The target is a bacterial thioredoxin domain-containing protein.

Target sequence: MPYYNSAELTPIWYDPASKEIDNIHKIPSFKFTNQDGKSVSNESMKGKIYVVSFFFATCPAICTTVNLRLRQIQQEFLNDDKVQLISHSITPEIDTVEALHEYAKKHSIESGKWNLVTGKKSEIYQIARQGYFADEDLGKPNNKGNFLHTDNILLIDHNGRIRGVYSGMSSYAMFNLTDDIKLLKKELNTI

Starting minibinder: QLLYNIPEETAIDDMKMVRDYLKGVEDPGDAEEVKRNAEELYRIYNEEFGSAELKKLYDEIMAQ

Predicted starting complex, target first:
Amino acid sequence: MPYYNSAELTPIWYDPASKEIDNIHKIPSFKFTNQDGKSVSNESMKGKIYVVSFFFATCPAICTTVNLRLRQIQQEFLNDDKVQLISHSITPEIDTVEALHEYAKKHSIESGKWNLVTGKKSEIYQIARQGYFADEDLGKPNNKGNFLHTDNILLIDHNGRIRGVYSGMSSYAMFNLTDDIKLLKKELNTI
Amino acid sequence: QLLYNIPEETAIDDMKMVRDYLKGVEDPGDAEEVKRNAEELYRIYNEEFGSAELKKLYDEIMAQ
């Protein structure tokens, strides 16, 4: 599977034996709070494959559709402790822990598998833009400014590296994400 | 499969949220984007539930 090493999101294939893999972009340190008031961080994700998305609970239709598709990923890997989902609120001032808890209940989002996280808006936007390259400005500050624009879903490996980028609005891309998680699990099991 | 353990009441509430949000959208281009996304959401929910209430909400959205 490829690596995504820069904001241009160009896939790069490395030889598995290559030392160049050691210098690939890693997701920076983060710590956020999920819908049950529990901490979610690089430490809690260590050794796990995880899927990353961005949303807000009052999003008109698009976030609901994306989240319905992410539920298929949750159900497929529900009993696999090596696979997790993280969805960052981009409106943390509205998406409180309590609001996220109610949203999760209504949409059958399982806290032990899929974390809806909130926190400091500046920290959410920093990791989204600079860590996940999840803005149309390709990781640059957006002058329209306090609002992210992305339906990108990202696949992160057990070493904190980006291994896939998928449009959440594409059912075909979301099926490919499921298959790519299975491929990435095979890589983990060969270690 | 998409709607496992999601009750029709949740689908109705989601469509009501879209209807009410669209009332506050002034830009015609933004309103059209909301309507396109509502059509996809309605298609998903209607495939499973097929209810008169969901259709009524969808028609209200598209008539705005």
């Amino acid at each position: 599977m490829p690596y995504y090493n820069s904001a241009e999101l160009t896939p790069i294939w490395y030889d598995p034996a290559s030392k160049e893999i050691d210098n690939i972009h890693k997701i920076p340190s983060f710590k956020f709070t999920n819908q049950d008031g529990k901490s979610v961080s690089n430490e809690s994700m260590k050794g796990k494959i995880y899927v990353v998305s961005f949303f807000f609970a009052t999003c008109p239709a698009i976030c609901t559709t994306v989240n319905l598709r992410l539920r298929q990923i949750q159900q497929e890997f529900l009993n696999d402790d090596k696979v997790q989902l993280i969805s960052h609120s981009i409106t943390p001032e509205i998406d409180t822990v309590e609001a996220l808890h109610e949203y999760a209940k209504k949409h059958s989002i399982e806290s032990g598998k899929w974390n809806l996280v909130t926190g400091k808006k500046s920290e959410i936007y920093q990791i989204a833009r600079q860590g996940y390259f999840a803005d149309e400005d390709l990781g640059k500050p957006n002058n329209k400014g306090n609002f992210l624009h992305t339906d990108n879903i990202l696949l992160i490996d057990h070493n904190g590296r980006i291994r896939g980028v998928y449009s959440g609005m594409s059912s075909y891309a979301m099926f490919n994400l499921t298959d790519d998680i299975k491929l990435l699990k095979k890589e983990l099991n060969t270690i | 499969q998409l709607l496992y353990n999601i009750p029709e009441e949740t689908a109705i509430d989601d469509m009501k949220m879209v209807r009410d949000y669209l009332k506050g959208v002034e830009d015609p281009g933004d309103a059209e984007e909301v309507k396109r996304n509502a059509e996809e959401l309605y298609r998903i929910y209607n495939e499973e539930f097929g209810s008169a209430e969901l259709k009524k909400l969808y028609d209200e959205i598209m008539a705005q």

Every structure and binding effect described here is predicted, and none has been measured.

Under I6R+I44V, predicted binding is much worse, and the starting design remains the current lead. The binder's I6 sits in its N-terminal loop against the target's R71 and H107, while I44, in helix 2, only grazes the target's T65, L68 and R69. The mutant has no reliable pose, but an arginine beside R71 could bring repulsion.

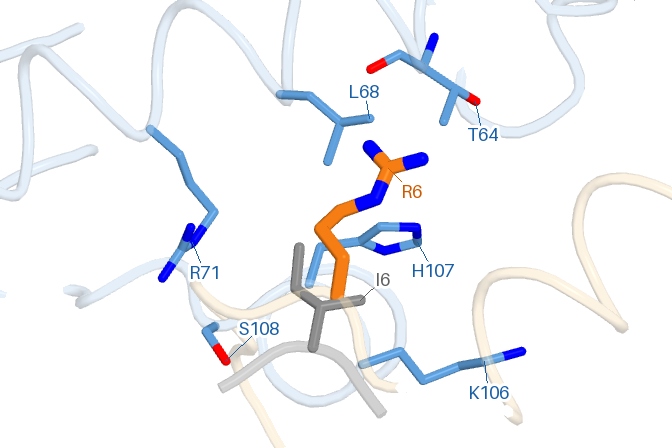
I6R overlaid on the earlier pose near the target's R71 and H107, with the old side chain gray, the new one orange and target residues blue. Only one of the repeated predictions is pictured each time, with dashes for its possible hydrogen bonds; only those that persist from model to model count as bonds in the text.

The M17Y+V25A mutant is predicted to bind more avidly than the current lead, and replaces it. In binder helix 1, M17 rests on the target's T58. Tyrosine keeps that contact, hydrogen-bonds to the T58 backbone and reaches P60, which may outweigh two lost contacts: binder T10 with target H107, and binder V18 with target P60. Loop position 25 makes no steady contact either way, though its contribution can't be separated out.

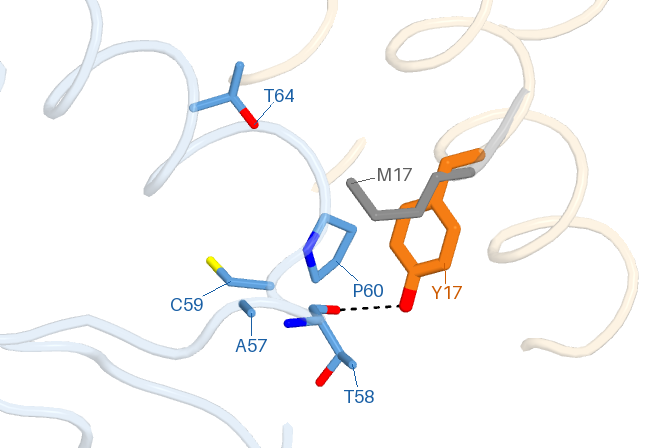
M17Y beside the target's T58 and P60.

Y17L+D30H yields a binder predicted to grip far more firmly, and it becomes the current lead. Leucine keeps only the packing on the target's T58, but the binder's T10 and V18 regain their lost contacts. In helix 2, D30 had no steady partner, whereas histidine lies along the target's K144, G145 and N146 and hydrogen-bonds to the K144 backbone. This new foothold plausibly helps, although neither swap is tested alone.

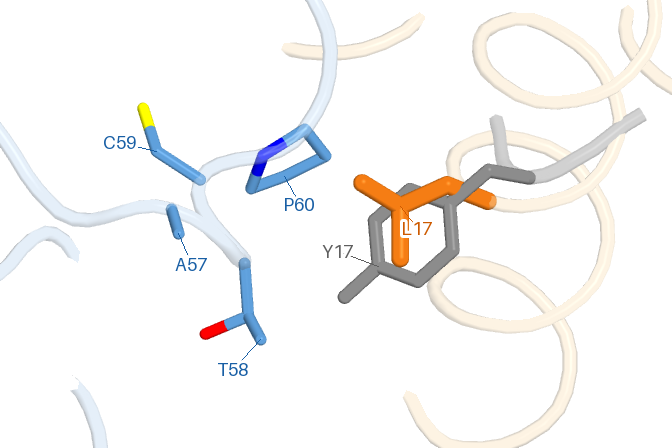
Y17L beside the target's T58 and P60.

With Q1W+N37M, the modelled association deteriorates sharply, so the current lead stays. The binder's Q1 has no steady contact, and N37 in helix 2 leans on the target's I62. Methionine might seem a natural partner for isoleucine, but the mutant cannot be placed reliably and the old contacts don't explain why.

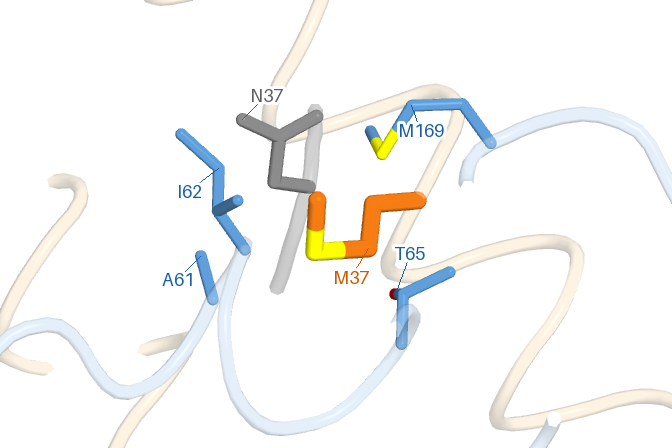
N37M near the target's A61, I62 and T65.

Y4Q+D14M strongly disfavors predicted binding and is dropped. The binder's Y4 hydrogen-bonds to the target's R71 through a backbone contact that glutamine could in principle keep. D14, in helix 1, touches the target's T64 and H107 and hydrogen-bonds to the histidine. Methionine is a poor substitute for that polar group, a possible reason why no convincing complex emerges.

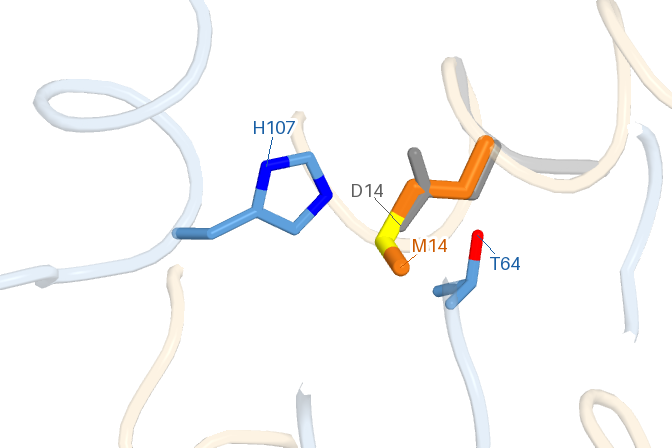
D14M overlaid on the earlier pose, with the target's T64 and H107.

Under L3F+I6R, binding is expected to be far worse, and the current lead stands. The binder's L3 and I6 both rest on the target's L68, with I6 also touching R71 and H107. Adding bulk and positive charge may spoil this small hydrophobic cluster, though the mutant's pose is too uncertain to tell.

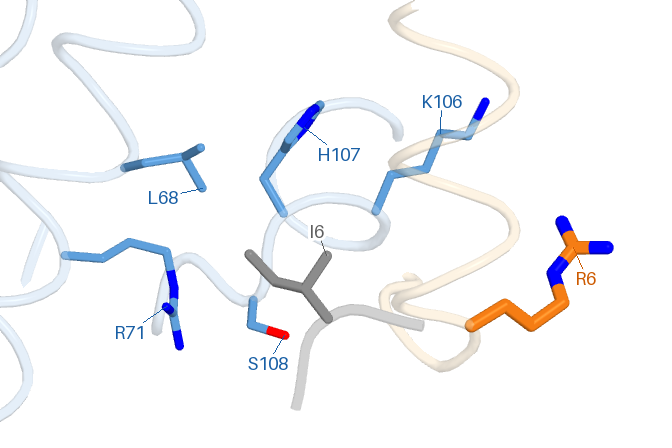
I6R overlaid on the earlier pose, with the target's L68, R71 and H107.

The L2A+L3E mutant is expected to bind much less avidly and is set aside. The binder's L2 lies against the target's R69 and Q72 and makes a backbone hydrogen bond with R71, while alanine keeps only Q72. E3 gives up the target's L68 and merely brushes R71. The binder's Y4 picks up L68 and Q72, and N5 gains a backbone hydrogen bond with R71, but this apparently cannot replace the two leucines.

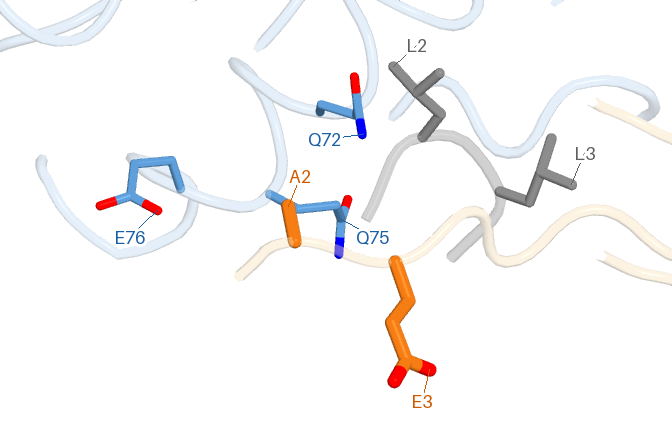
L2A+L3E near the target's Q72 and Q75, with the old binder overlaid on the new pose.

I6L+E40S yields a binder predicted to grip less firmly, so neither swap is kept. Leucine retains the target's H107 but loses L68 and R71, suggesting that isoleucine's shape matters as well as its greasiness. In helix 2, serine gives up E40's salt bridge to the target's R69. Either loss could outweigh a new contact between binder Y4 and target Q75.

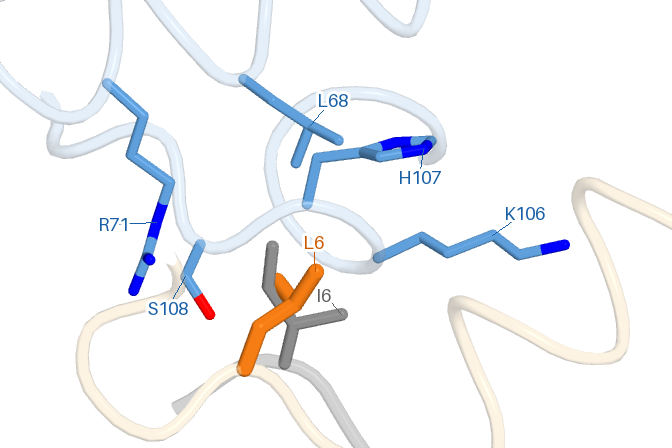
I6L among the target's L68, R71 and H107.

With T10E+D13E, the computed association falls off steeply, leaving the current lead in place. In helix 1, T10 hydrogen-bonds to the backbone of the target's K106 and touches K106 and H107, while D13 forms a salt bridge with K106. Glutamates should complement a lysine, yet no dependable pose results. Perhaps the longer side chains don't fit.

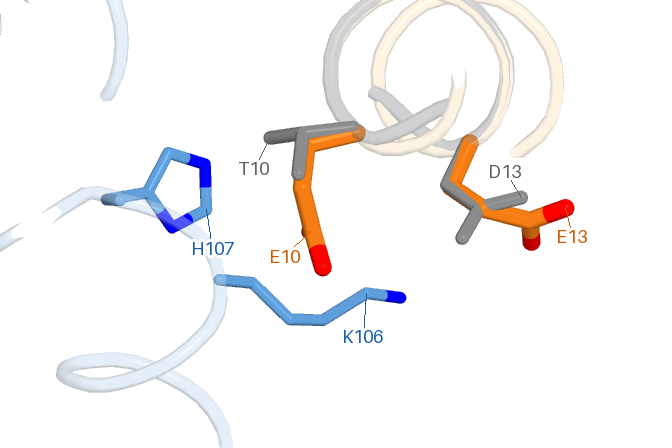
T10E+D13E overlaid on the earlier pose, with the target's K106 and H107.

I6T+Y21V weighs heavily against predicted binding and is discarded. The binder's I6 spans the target's L68, R71 and H107, and Y21 in helix 1 covers the target's P60. Both replacements are smaller, and threonine is also polar, so lost packing may be why the model finds no clear placement.

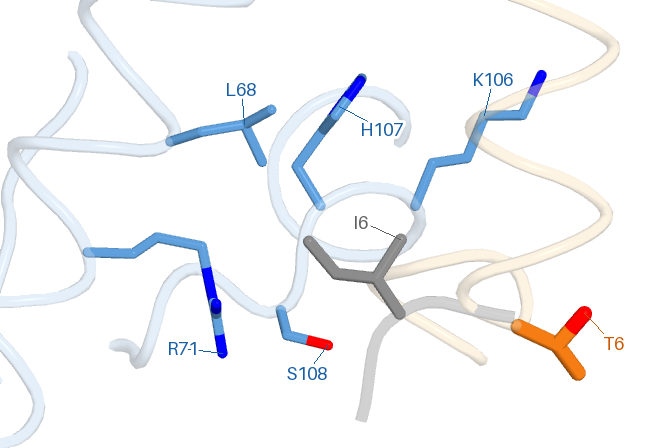
I6T overlaid on the earlier pose, with the target's L68, R71 and H107.

Under L2F+L17M, modelled binding is much worse, and the current lead is unchanged. Phenylalanine holds none of L2's contacts with the target's R69, R71 and Q72. Methionine still rests on the target's T58, as it did in the starting design, while binder D13 loses its packing against target K106. The detached position 2 is the likelier culprit.

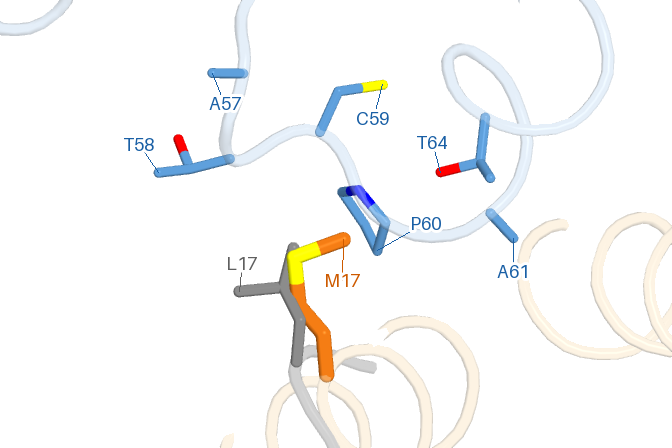
L17M beside the target's T58 and P60.

The L3P+D14Q mutant is predicted to bind far less avidly and is not carried forward. No trustworthy pose is available, but proline could constrain the loop that brings binder L3 to target L68. Glutamine can still hydrogen-bond, yet it is longer than D14 and uncharged, so it may suit the target's T64 and H107 less well.

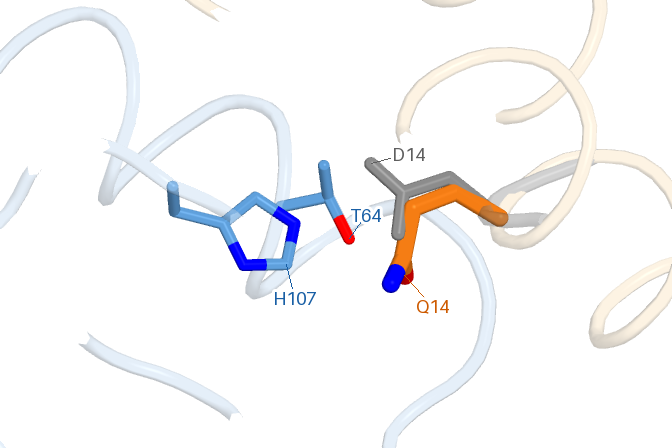
D14Q overlaid on the earlier pose, with the target's T64 and H107.

D13V+D27N yields a binder expected to grip much less firmly, and the current lead holds. The binder's D13 forms a salt bridge with the target's K106, and D27, in the loop between the binder's helices, touches the target's K144. Each swap removes a negative charge beside a lysine, which may explain why the complex becomes uncertain.

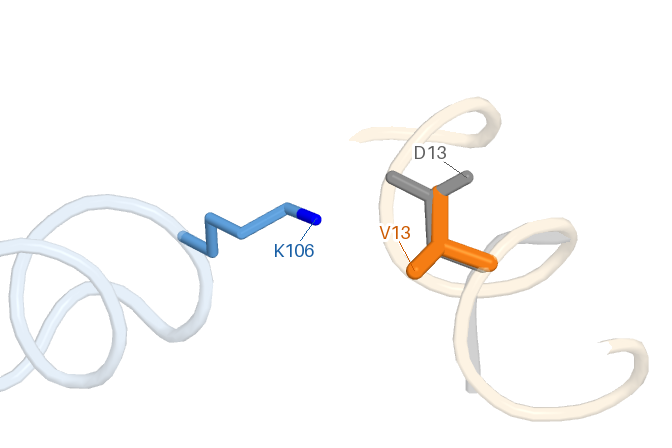
D13V overlaid on the earlier pose, with the target's K106.

With I6G+N37V, the predicted association weakens greatly, so both swaps are dropped. Glycine leaves the binder no side chain to meet the target's L68, R71 and H107, and it makes the loop more flexible. Valine replaces the asparagine beside the target's I62 with a residue less suited to a helix. Without a credible pose, the two effects remain conjecture.

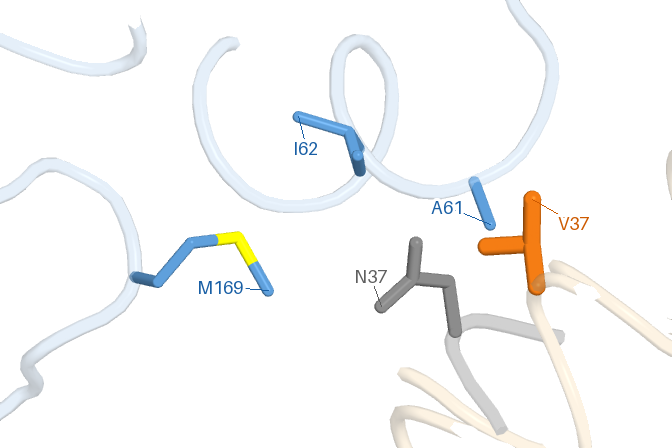
N37V near the target's A61 and I62.

L3Q+V34I strongly disfavors computed binding and is passed over. Glutamine leaves the target's L68 and only skims R71 and Q72. The binder's Y4 moves onto L68 and Q72, while L2 loses R69 and its backbone hydrogen bond with R71, suggesting that L3 helps position the whole loop. In helix 2, V34 rests on the target's P60, but the larger isoleucine only grazes A61.

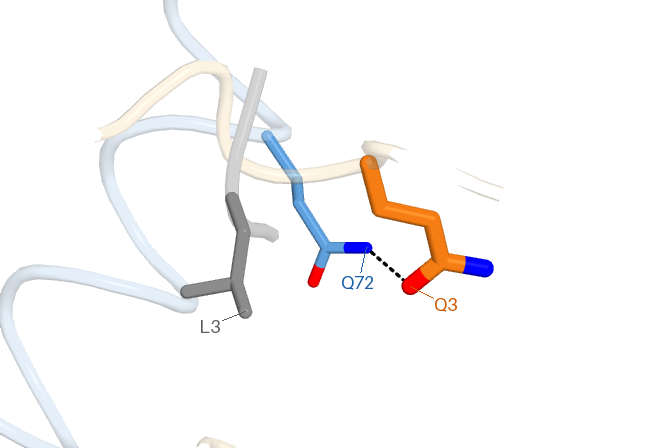
L3Q near the target's Q72, with the old binder overlaid on the new pose.

Under L2I+Y21D, predicted binding is far worse, and the current lead is retained. Isoleucine moves the branch point of the binder side chain lying on the target's R69 and Q72. Aspartate puts a charge where binder Y21 covers the target's nonpolar P60. Either could hurt, and the mutant has no well-defined pose to distinguish them.

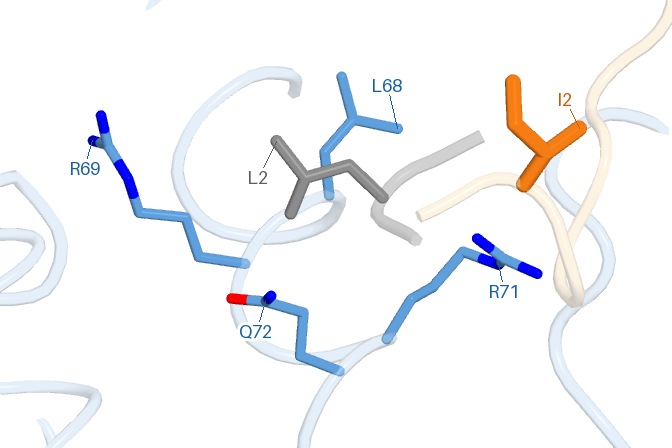
L2I overlaid on the earlier pose, with the target's R69, R71 and Q72.

The Y21H+V34Y mutant is expected to bind much less avidly and is left behind. Histidine keeps Y21's contact with the target's P60 and adds both packing and a backbone hydrogen bond at T58. Tyrosine at binder position 34, however, hardly reaches P60, where valine sat closely. That site may need a compact residue, but the contacts don't explain so large a drop.

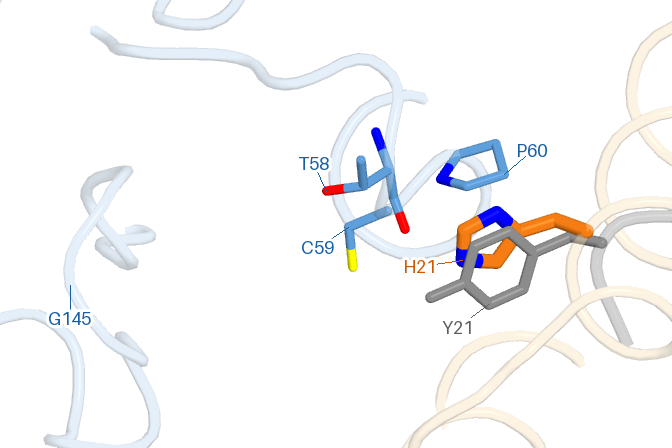
Y21H beside the target's T58 and P60.

L3E+D27E yields a binder predicted to grip far less firmly, and the current lead stays. Glutamate at binder position 3 offers a charge to the target's hydrophobic L68, while at position 27 it keeps the charge beside the target's K144 but lengthens the side chain. The pose is unresolved, though losing L3 fits the other poor results at that position.

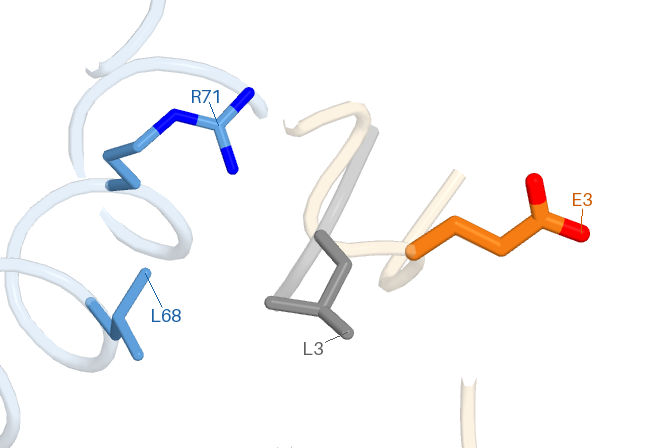
L3E overlaid on the earlier pose, with the target's L68 and R71.

The best design overall is the one reached with Y17L+D30H. It differs from the start by M17L+V25A+D30H, is predicted to bind far better, and has a confidently modelled interface.

Final sequence: QLLYNIPEETAIDDMKLVRDYLKGAEDPGHAEEVKRNAEELYRIYNEEFGSAELKKLYDEIMAQ

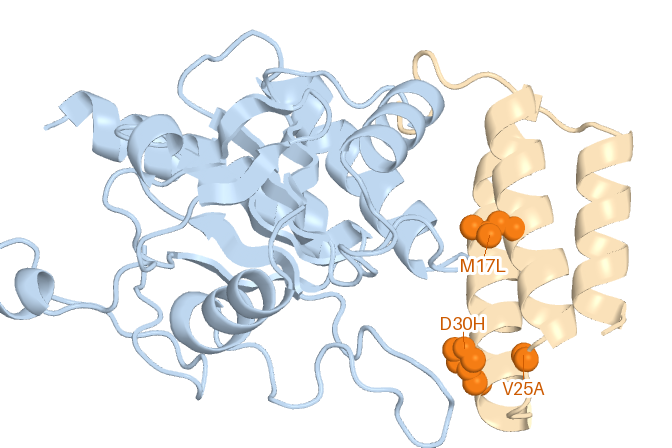
The final complex, with the target pale blue, the binder pale orange and the side chains that differ from the start as orange spheres.

Because the swaps come in pairs, what this target wants from each position is an inference. The predictions favor an aliphatic N-terminal loop, with binder L2 on the target's R69 and Q72, L3 on L68, and I6 across L68, R71 and H107. In helix 1, they favor short polar side chains, T10, D13 and D14, facing the target's K106 and H107.

Around the target's T58 to I62 loop, the preferred binder offers L17, V18, the ring of Y21, a compact V34 and N37. It also places H30 along the target's K144 to N146, D27 beside K144, and E40 opposite R69.

The predictions argue against charge, extra bulk or truncation at binder positions 2, 3 and 6, and against lengthening or neutralizing the aspartates that face the target. Even conservative swaps appear in mutants predicted to be weaker, and an added hydrogen bond to the target's T58 appears in both a gain and a loss, so the models seem to reward overall fit more than any single new contact.